Biochemist: The target is a tail terminator protein, or possibly one domain of it.

Its sequence is: MTPTQLATDLGAFLKQVHANYFSDDAQVKGNPLLVVPGFLKMKESSKEDQYPHLVIRINKIEDTLQGSTVQLFLIHGVYSEDVEKGWMEITNFLETTRQALLAHPVIAKRYRLVMDDKHGIDTDIPPDQAYPYWEGFMTVKYDIEQIREEMII

Our 92-residue minibinder starts as: SEELTEEERERVSRLAAFVMVKIRSFIRFLIKRNDGSGDISSLSPSEIEDILDFYIDMAIGKSDVDDSDPAIQKALDDLVRSELEAYLDELR

What is the site like?

Structural biologist: It is a face of beta strands bordered by loops. The structures and binding effects are all predictions and may be mistaken. Each step edits the baseline, the best binder so far.

Biochemist: Is K to H at position 62 a gain or a loss?

Structural biologist: Neither, by prediction. The starting binder has no reliable placement. H62, on its second helix, is modelled against target K47, Q50, Y51 and Y133, hydrogen bonding to Q50, yet brings no advantage. The baseline stays.

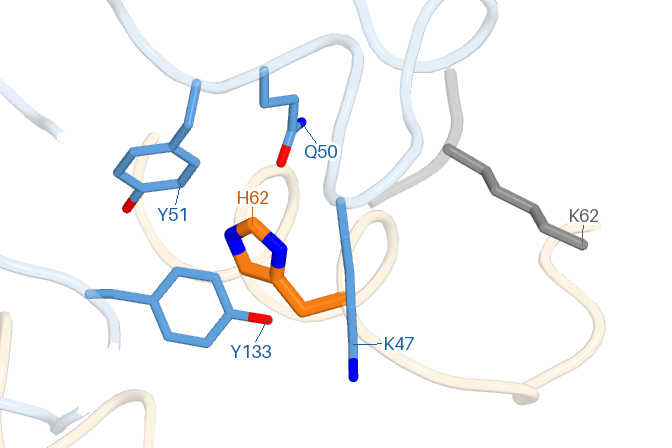
K to H at position 62 near target K47, Q50, Y51 and Y133, with old side chains gray, new ones orange and target residues blue. In every panel, a dashed line is a polar contact in that particular model; the text goes by what most predictions agree on, which may be fewer bonds.

Biochemist: Say what L to Q at position 15, F to G at 29 and R to L at 33 do.

Structural biologist: They loosen the predicted interaction and are dropped. Neither version docks convincingly, so contacts cannot explain these first-helix edits.

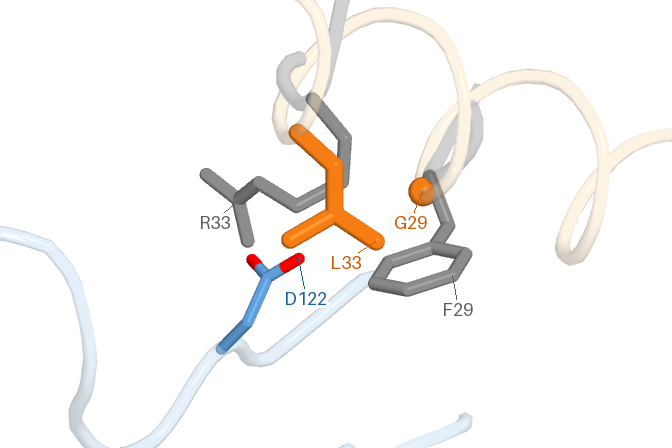
R to L at position 33 and F to G at 29, with target D122.

Biochemist: Which way does R to Q at position 33 shift affinity?

Structural biologist: Upward, in the prediction, making a new baseline. The binder now settles into a credible pose, with Q33 against target F73 and T139 and hydrogen bonding to D122 and T139. A shorter, neutral amide seems to suit this polar patch.

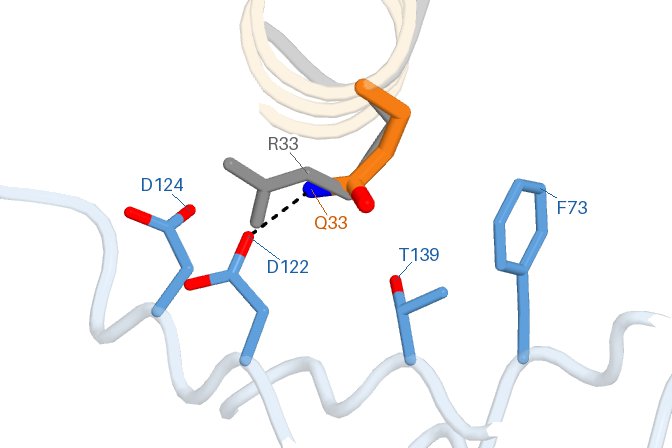
R to Q at position 33, with target F73, D122, D124 and T139.

Biochemist: S to N at position 25, F to M at 54, G to N at 61: good idea or bad?

Structural biologist: Neither; predicted binding holds, as does the baseline. N25 keeps serine's contacts with target P126 and the D128 backbone but loses F137. Positions 54 and 61 disengage, while binder K22 gains a hydrogen bond to target Y51, perhaps compensating.

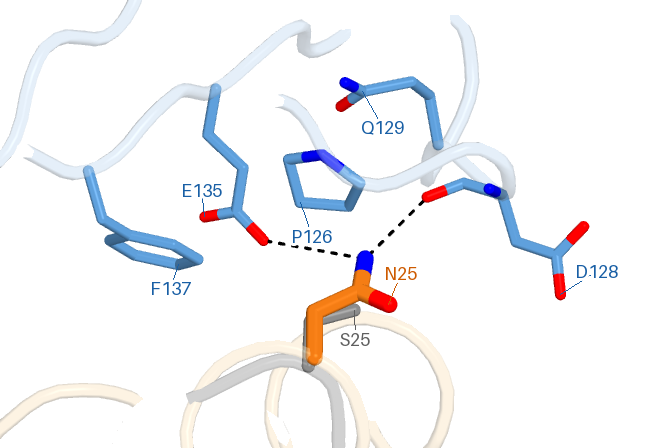
S to N at position 25, with target P126, D128 and F137.

Biochemist: Gain or loss from K to L at position 32 and F to Y at 54?

Structural biologist: A predicted loss, so we discard them. The pose becomes uncertain. K32 forms a salt bridge with target D124, which leucine cannot, and tyrosine brings a hydroxyl to where F54 meets the nonpolar target V55 and I75. Either could be responsible.

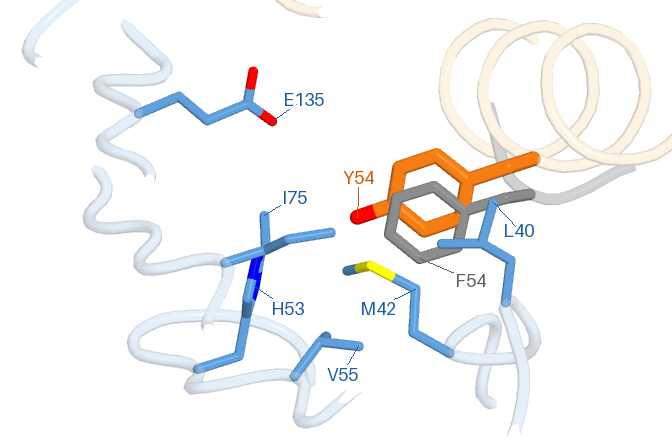
F to Y at position 54, with target V55 and I75.

Biochemist: What do K to A at position 22 and F to V at 54 do?

Structural biologist: They weaken the modelled interaction, leaving no dependable pose, and are dropped. Alanine cannot reproduce K22's salt bridge to target E135 or its hydrogen bond to the Y133 backbone, and valine may be too short to replace F54.

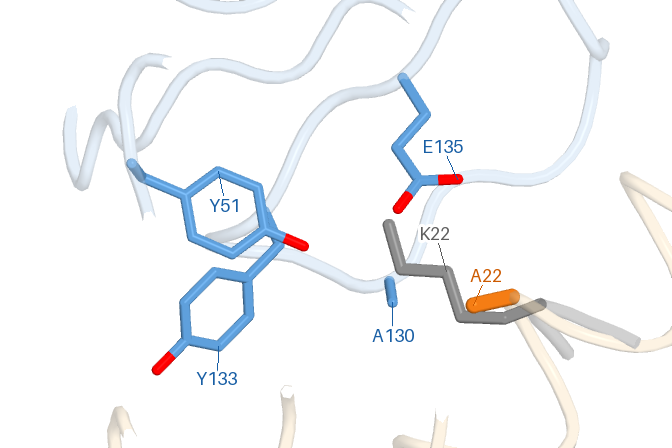
K to A at position 22, with target A130, Y133 and E135.

Biochemist: Which direction for F to M at position 54 and S to P at 63?

Structural biologist: Neither; affinity is likely unchanged, and the baseline stands. M54 keeps target I75 but loses V55, so a long nonpolar chain appears adequate. P63 gives up only a glancing touch on target K47.

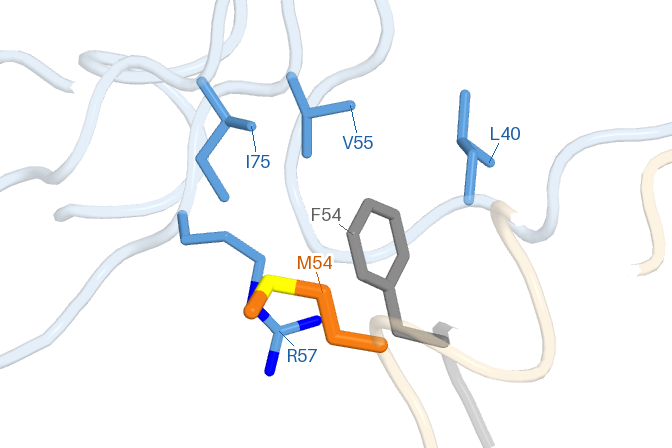
F to M at position 54, with target V55 and I75.

Biochemist: K to P at position 22 and F to R at 26: good or bad?

Structural biologist: Bad; predicted binding drops steeply, no clear pose survives, and we discard both. Proline removes K22's bonds and may distort the first helix. Arginine puts a charge where F26 lies on the target's aromatic F73 and F137.

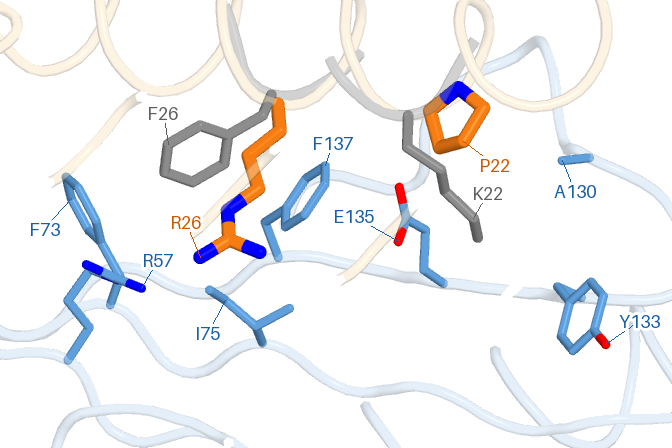
K to P at position 22 and F to R at 26, with target F73, E135 and F137.

Biochemist: Are K to S at position 22 and D to L at 57 a gain or a loss?

Structural biologist: A predicted gain, and both carry forward. S22 only grazes target A130 and E135, so the lysine's salt bridge is dispensable here. Where D57 brushes target Q50, L57 rests on M42. Binder M58 also reaches target Q50, and binder K62 pairs with target D49. Better second-helix contact may outweigh the losses.

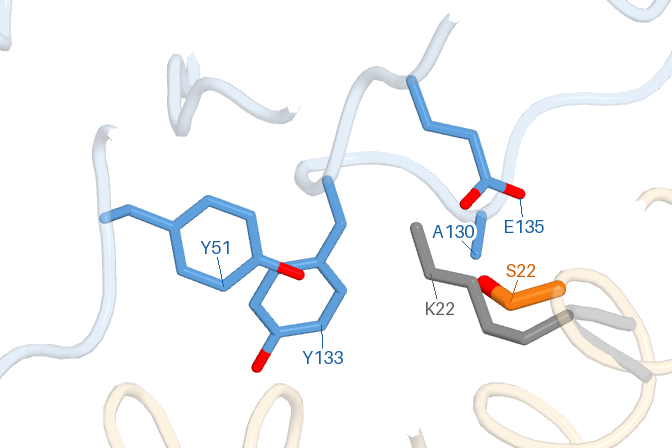
K to S at position 22, with target A130, Y133 and E135.

Biochemist: Say what A to D at position 17, F to L at 26 and G to N at 61 do.

Structural biologist: They tighten the predicted interaction and join the baseline. Position 17 stays clear of the target, and L26 retains phenylalanine's contacts with target I75 and F137. N61 replaces glycine's faint contacts with hydrogen bonds to target Q50 and the K47 backbone. The pose shifts, and binder E47 takes over from binder D50 in pairing with target R57. No single edit can be credited.

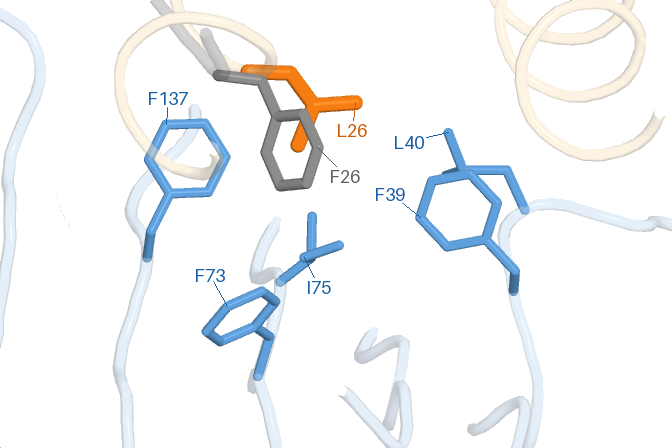
F to L at position 26, with target I75 and F137.

Biochemist: Where does affinity go with E to V at position 47 and L to F at 57?

Structural biologist: Sharply downward, in the model, so neither stays. V47 loses glutamate's contact with target F39 and its salt bridge to R57. F57 meets target Q50 as leucine does, but binder F54 loses Q50 and binder I51 loses target F39. The second helix probably sits less well.

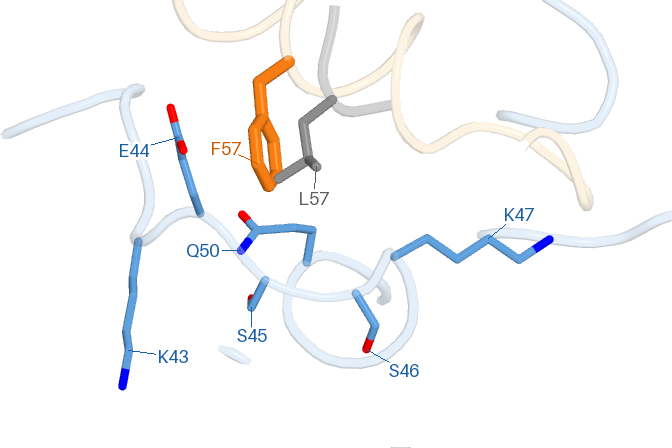
L to F at position 57, with target K47 and Q50.

Biochemist: F to L at position 18 and K to H at 62: good or bad?

Structural biologist: Good; predicted affinity rises, and we keep both. L18 touches target A130 and Y133 just as phenylalanine does. H62 adds target P132 to lysine's contact with Y133, so its ring may fit this loop. That edit alone makes no difference earlier, suggesting that either its context or L18 matters.

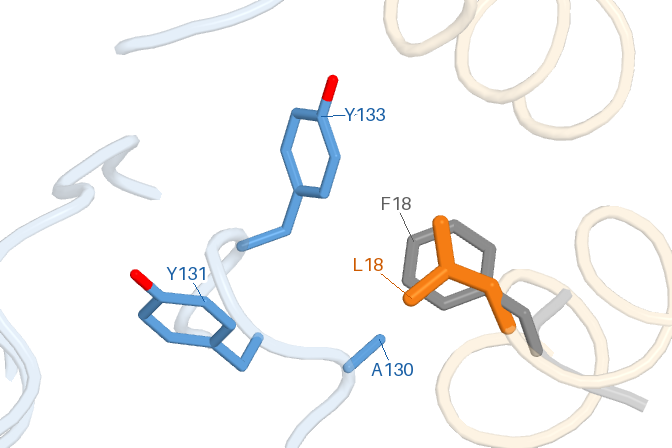
F to L at position 18, with target A130 and Y133.

Biochemist: Gain or loss from E to M at position 47 and E to A at 49?

Structural biologist: A wash, as computed, leaving the baseline alone. M47 loses target F39 and lies against R57 instead of pairing with it, but binder D50 resumes that salt bridge, perhaps compensating. Position 49 has no lasting contact either way.

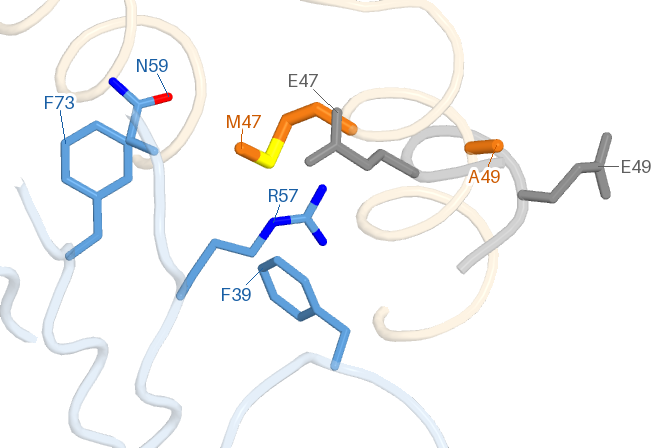
E to M at position 47 and E to A at 49, with target F39 and R57.

Biochemist: What do I to R at position 51 and S to N at 63 do?

Structural biologist: They greatly loosen the predicted interaction and are rejected. Position 63 stays off the interface. I51 sits on target F39, whereas R51 reaches I75 and forms a salt bridge with E135. The pose shifts, and binder S25 and L26 lose target F137 and I75 respectively. The new ion pair apparently cannot repay the disrupted packing.

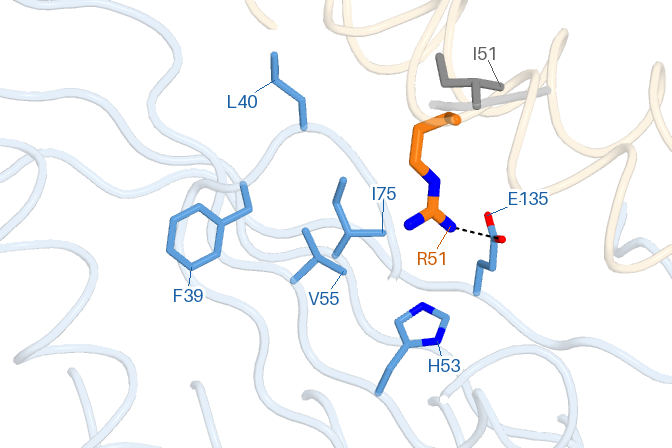
I to R at position 51, with target F39, I75 and E135.

Biochemist: Which way does V to F at position 21 move affinity?

Structural biologist: Far down, by prediction, so valine stays. Both side chains touch target D128, Q129 and A130, but with phenylalanine, binder L26 loses target I75 and binder M58 loses its backbone hydrogen bond to target Q50. The bulky ring probably props the binder away.

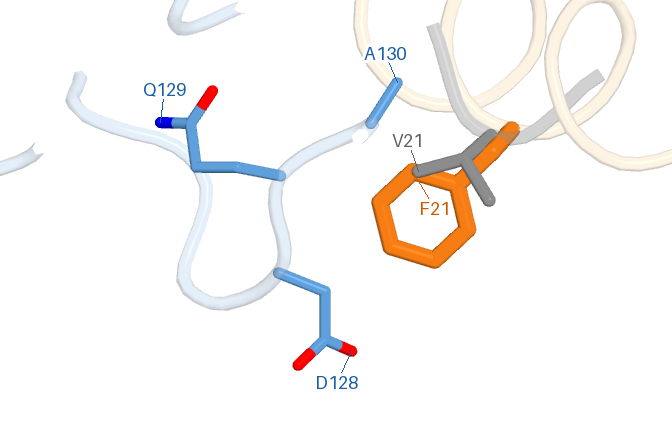
V to F at position 21, with target D128, Q129 and A130.

Biochemist: L to I at position 26 and F to E at 29: good or bad?

Structural biologist: Bad; expected binding falls heavily, the pose becomes unreliable, and both are dropped. L26 covers target I75 and F137, while F29 covers F73 and F137. A carboxylate on that hydrophobic patch is a plausible cause, though isoleucine's branching could contribute.

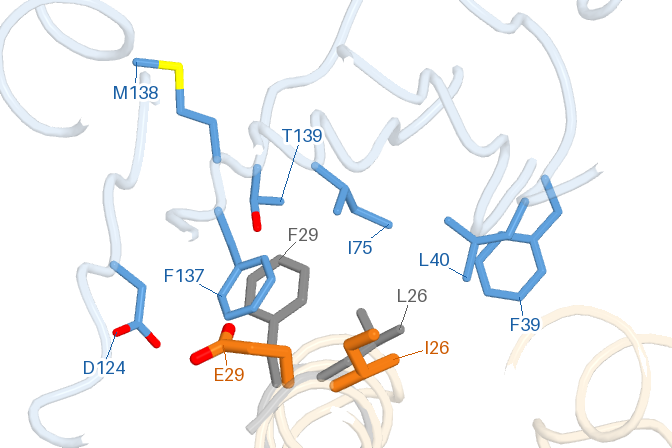
F to E at position 29 and L to I at 26, with target I75, D124 and F137.

Biochemist: Are L to I at position 30 and E to M at 47 a gain or a loss?

Structural biologist: A predicted gain, and both are kept. I30 touches target F73 as leucine does. M47 trades glutamate's contacts for packing on target R57 and F73, while binder D50 pairs with R57 and binder F29 gains target M138. Those last two contacts also appear in the earlier, neutral M47 step, so the difference may be I30 and M47 enclosing target F73 together.

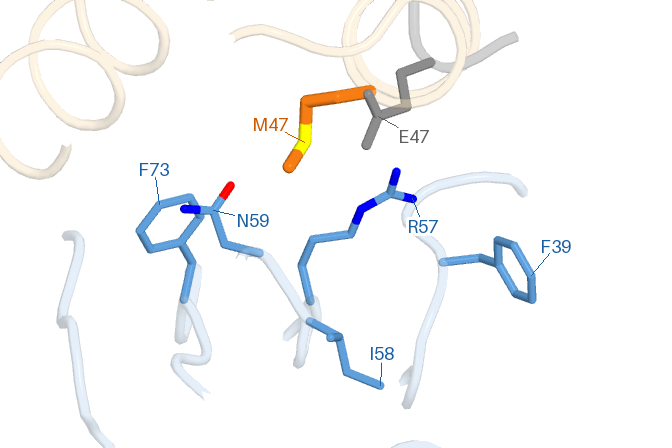
E to M at position 47, with target F39, R57 and F73.

Biochemist: Which design is best overall?

Structural biologist: This latest baseline, predicted to be far better than the start, with a confidently modelled interface.

Its sequence is: SEELTEEERERVSRLADLVMVSIRSLIRFIIKQNDGSGDISSLSPSMIEDILDFYILMAINHSDVDDSDPAIQKALDDLVRSELEAYLDELR

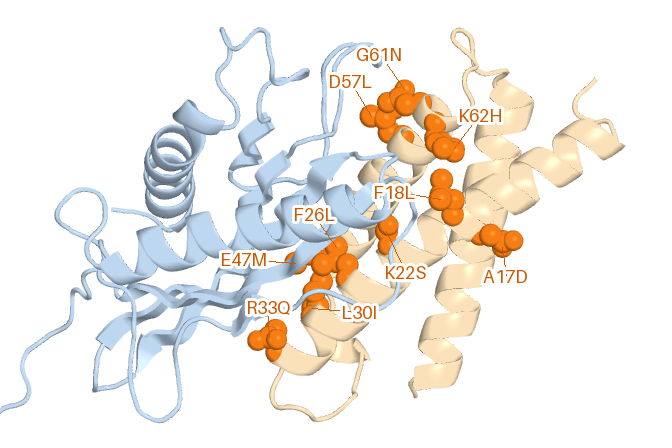
The whole final complex, with the target pale blue, the binder pale orange and side chains that differ from the start as orange spheres.

Biochemist: What does this target want from a binder?

Structural biologist: The predictions favor nonpolar side chains over target F73, I75 and F137, supplied by binder L26, F29, I30 and M47. Polar partners surround them: binder Q33 bonds to target D122 and T139, binder S22 and Y55 to target E135, and binder D50 to target R57.

At the loops, they favor modest side chains, with binder L18 and V21 against target A130. Binder F54, L57, M58 and N61 gather around target Q50, and binder H62 meets target P132 and Y133. Position 54 seems to suit a large nonpolar side chain.

The clearest thing to avoid is aromatic bulk at binder position 21. Charges at 26, 29 or 51, proline at 22, and valine at 47 with phenylalanine at 57 also accompany large predicted losses, though none of those edits is tested alone.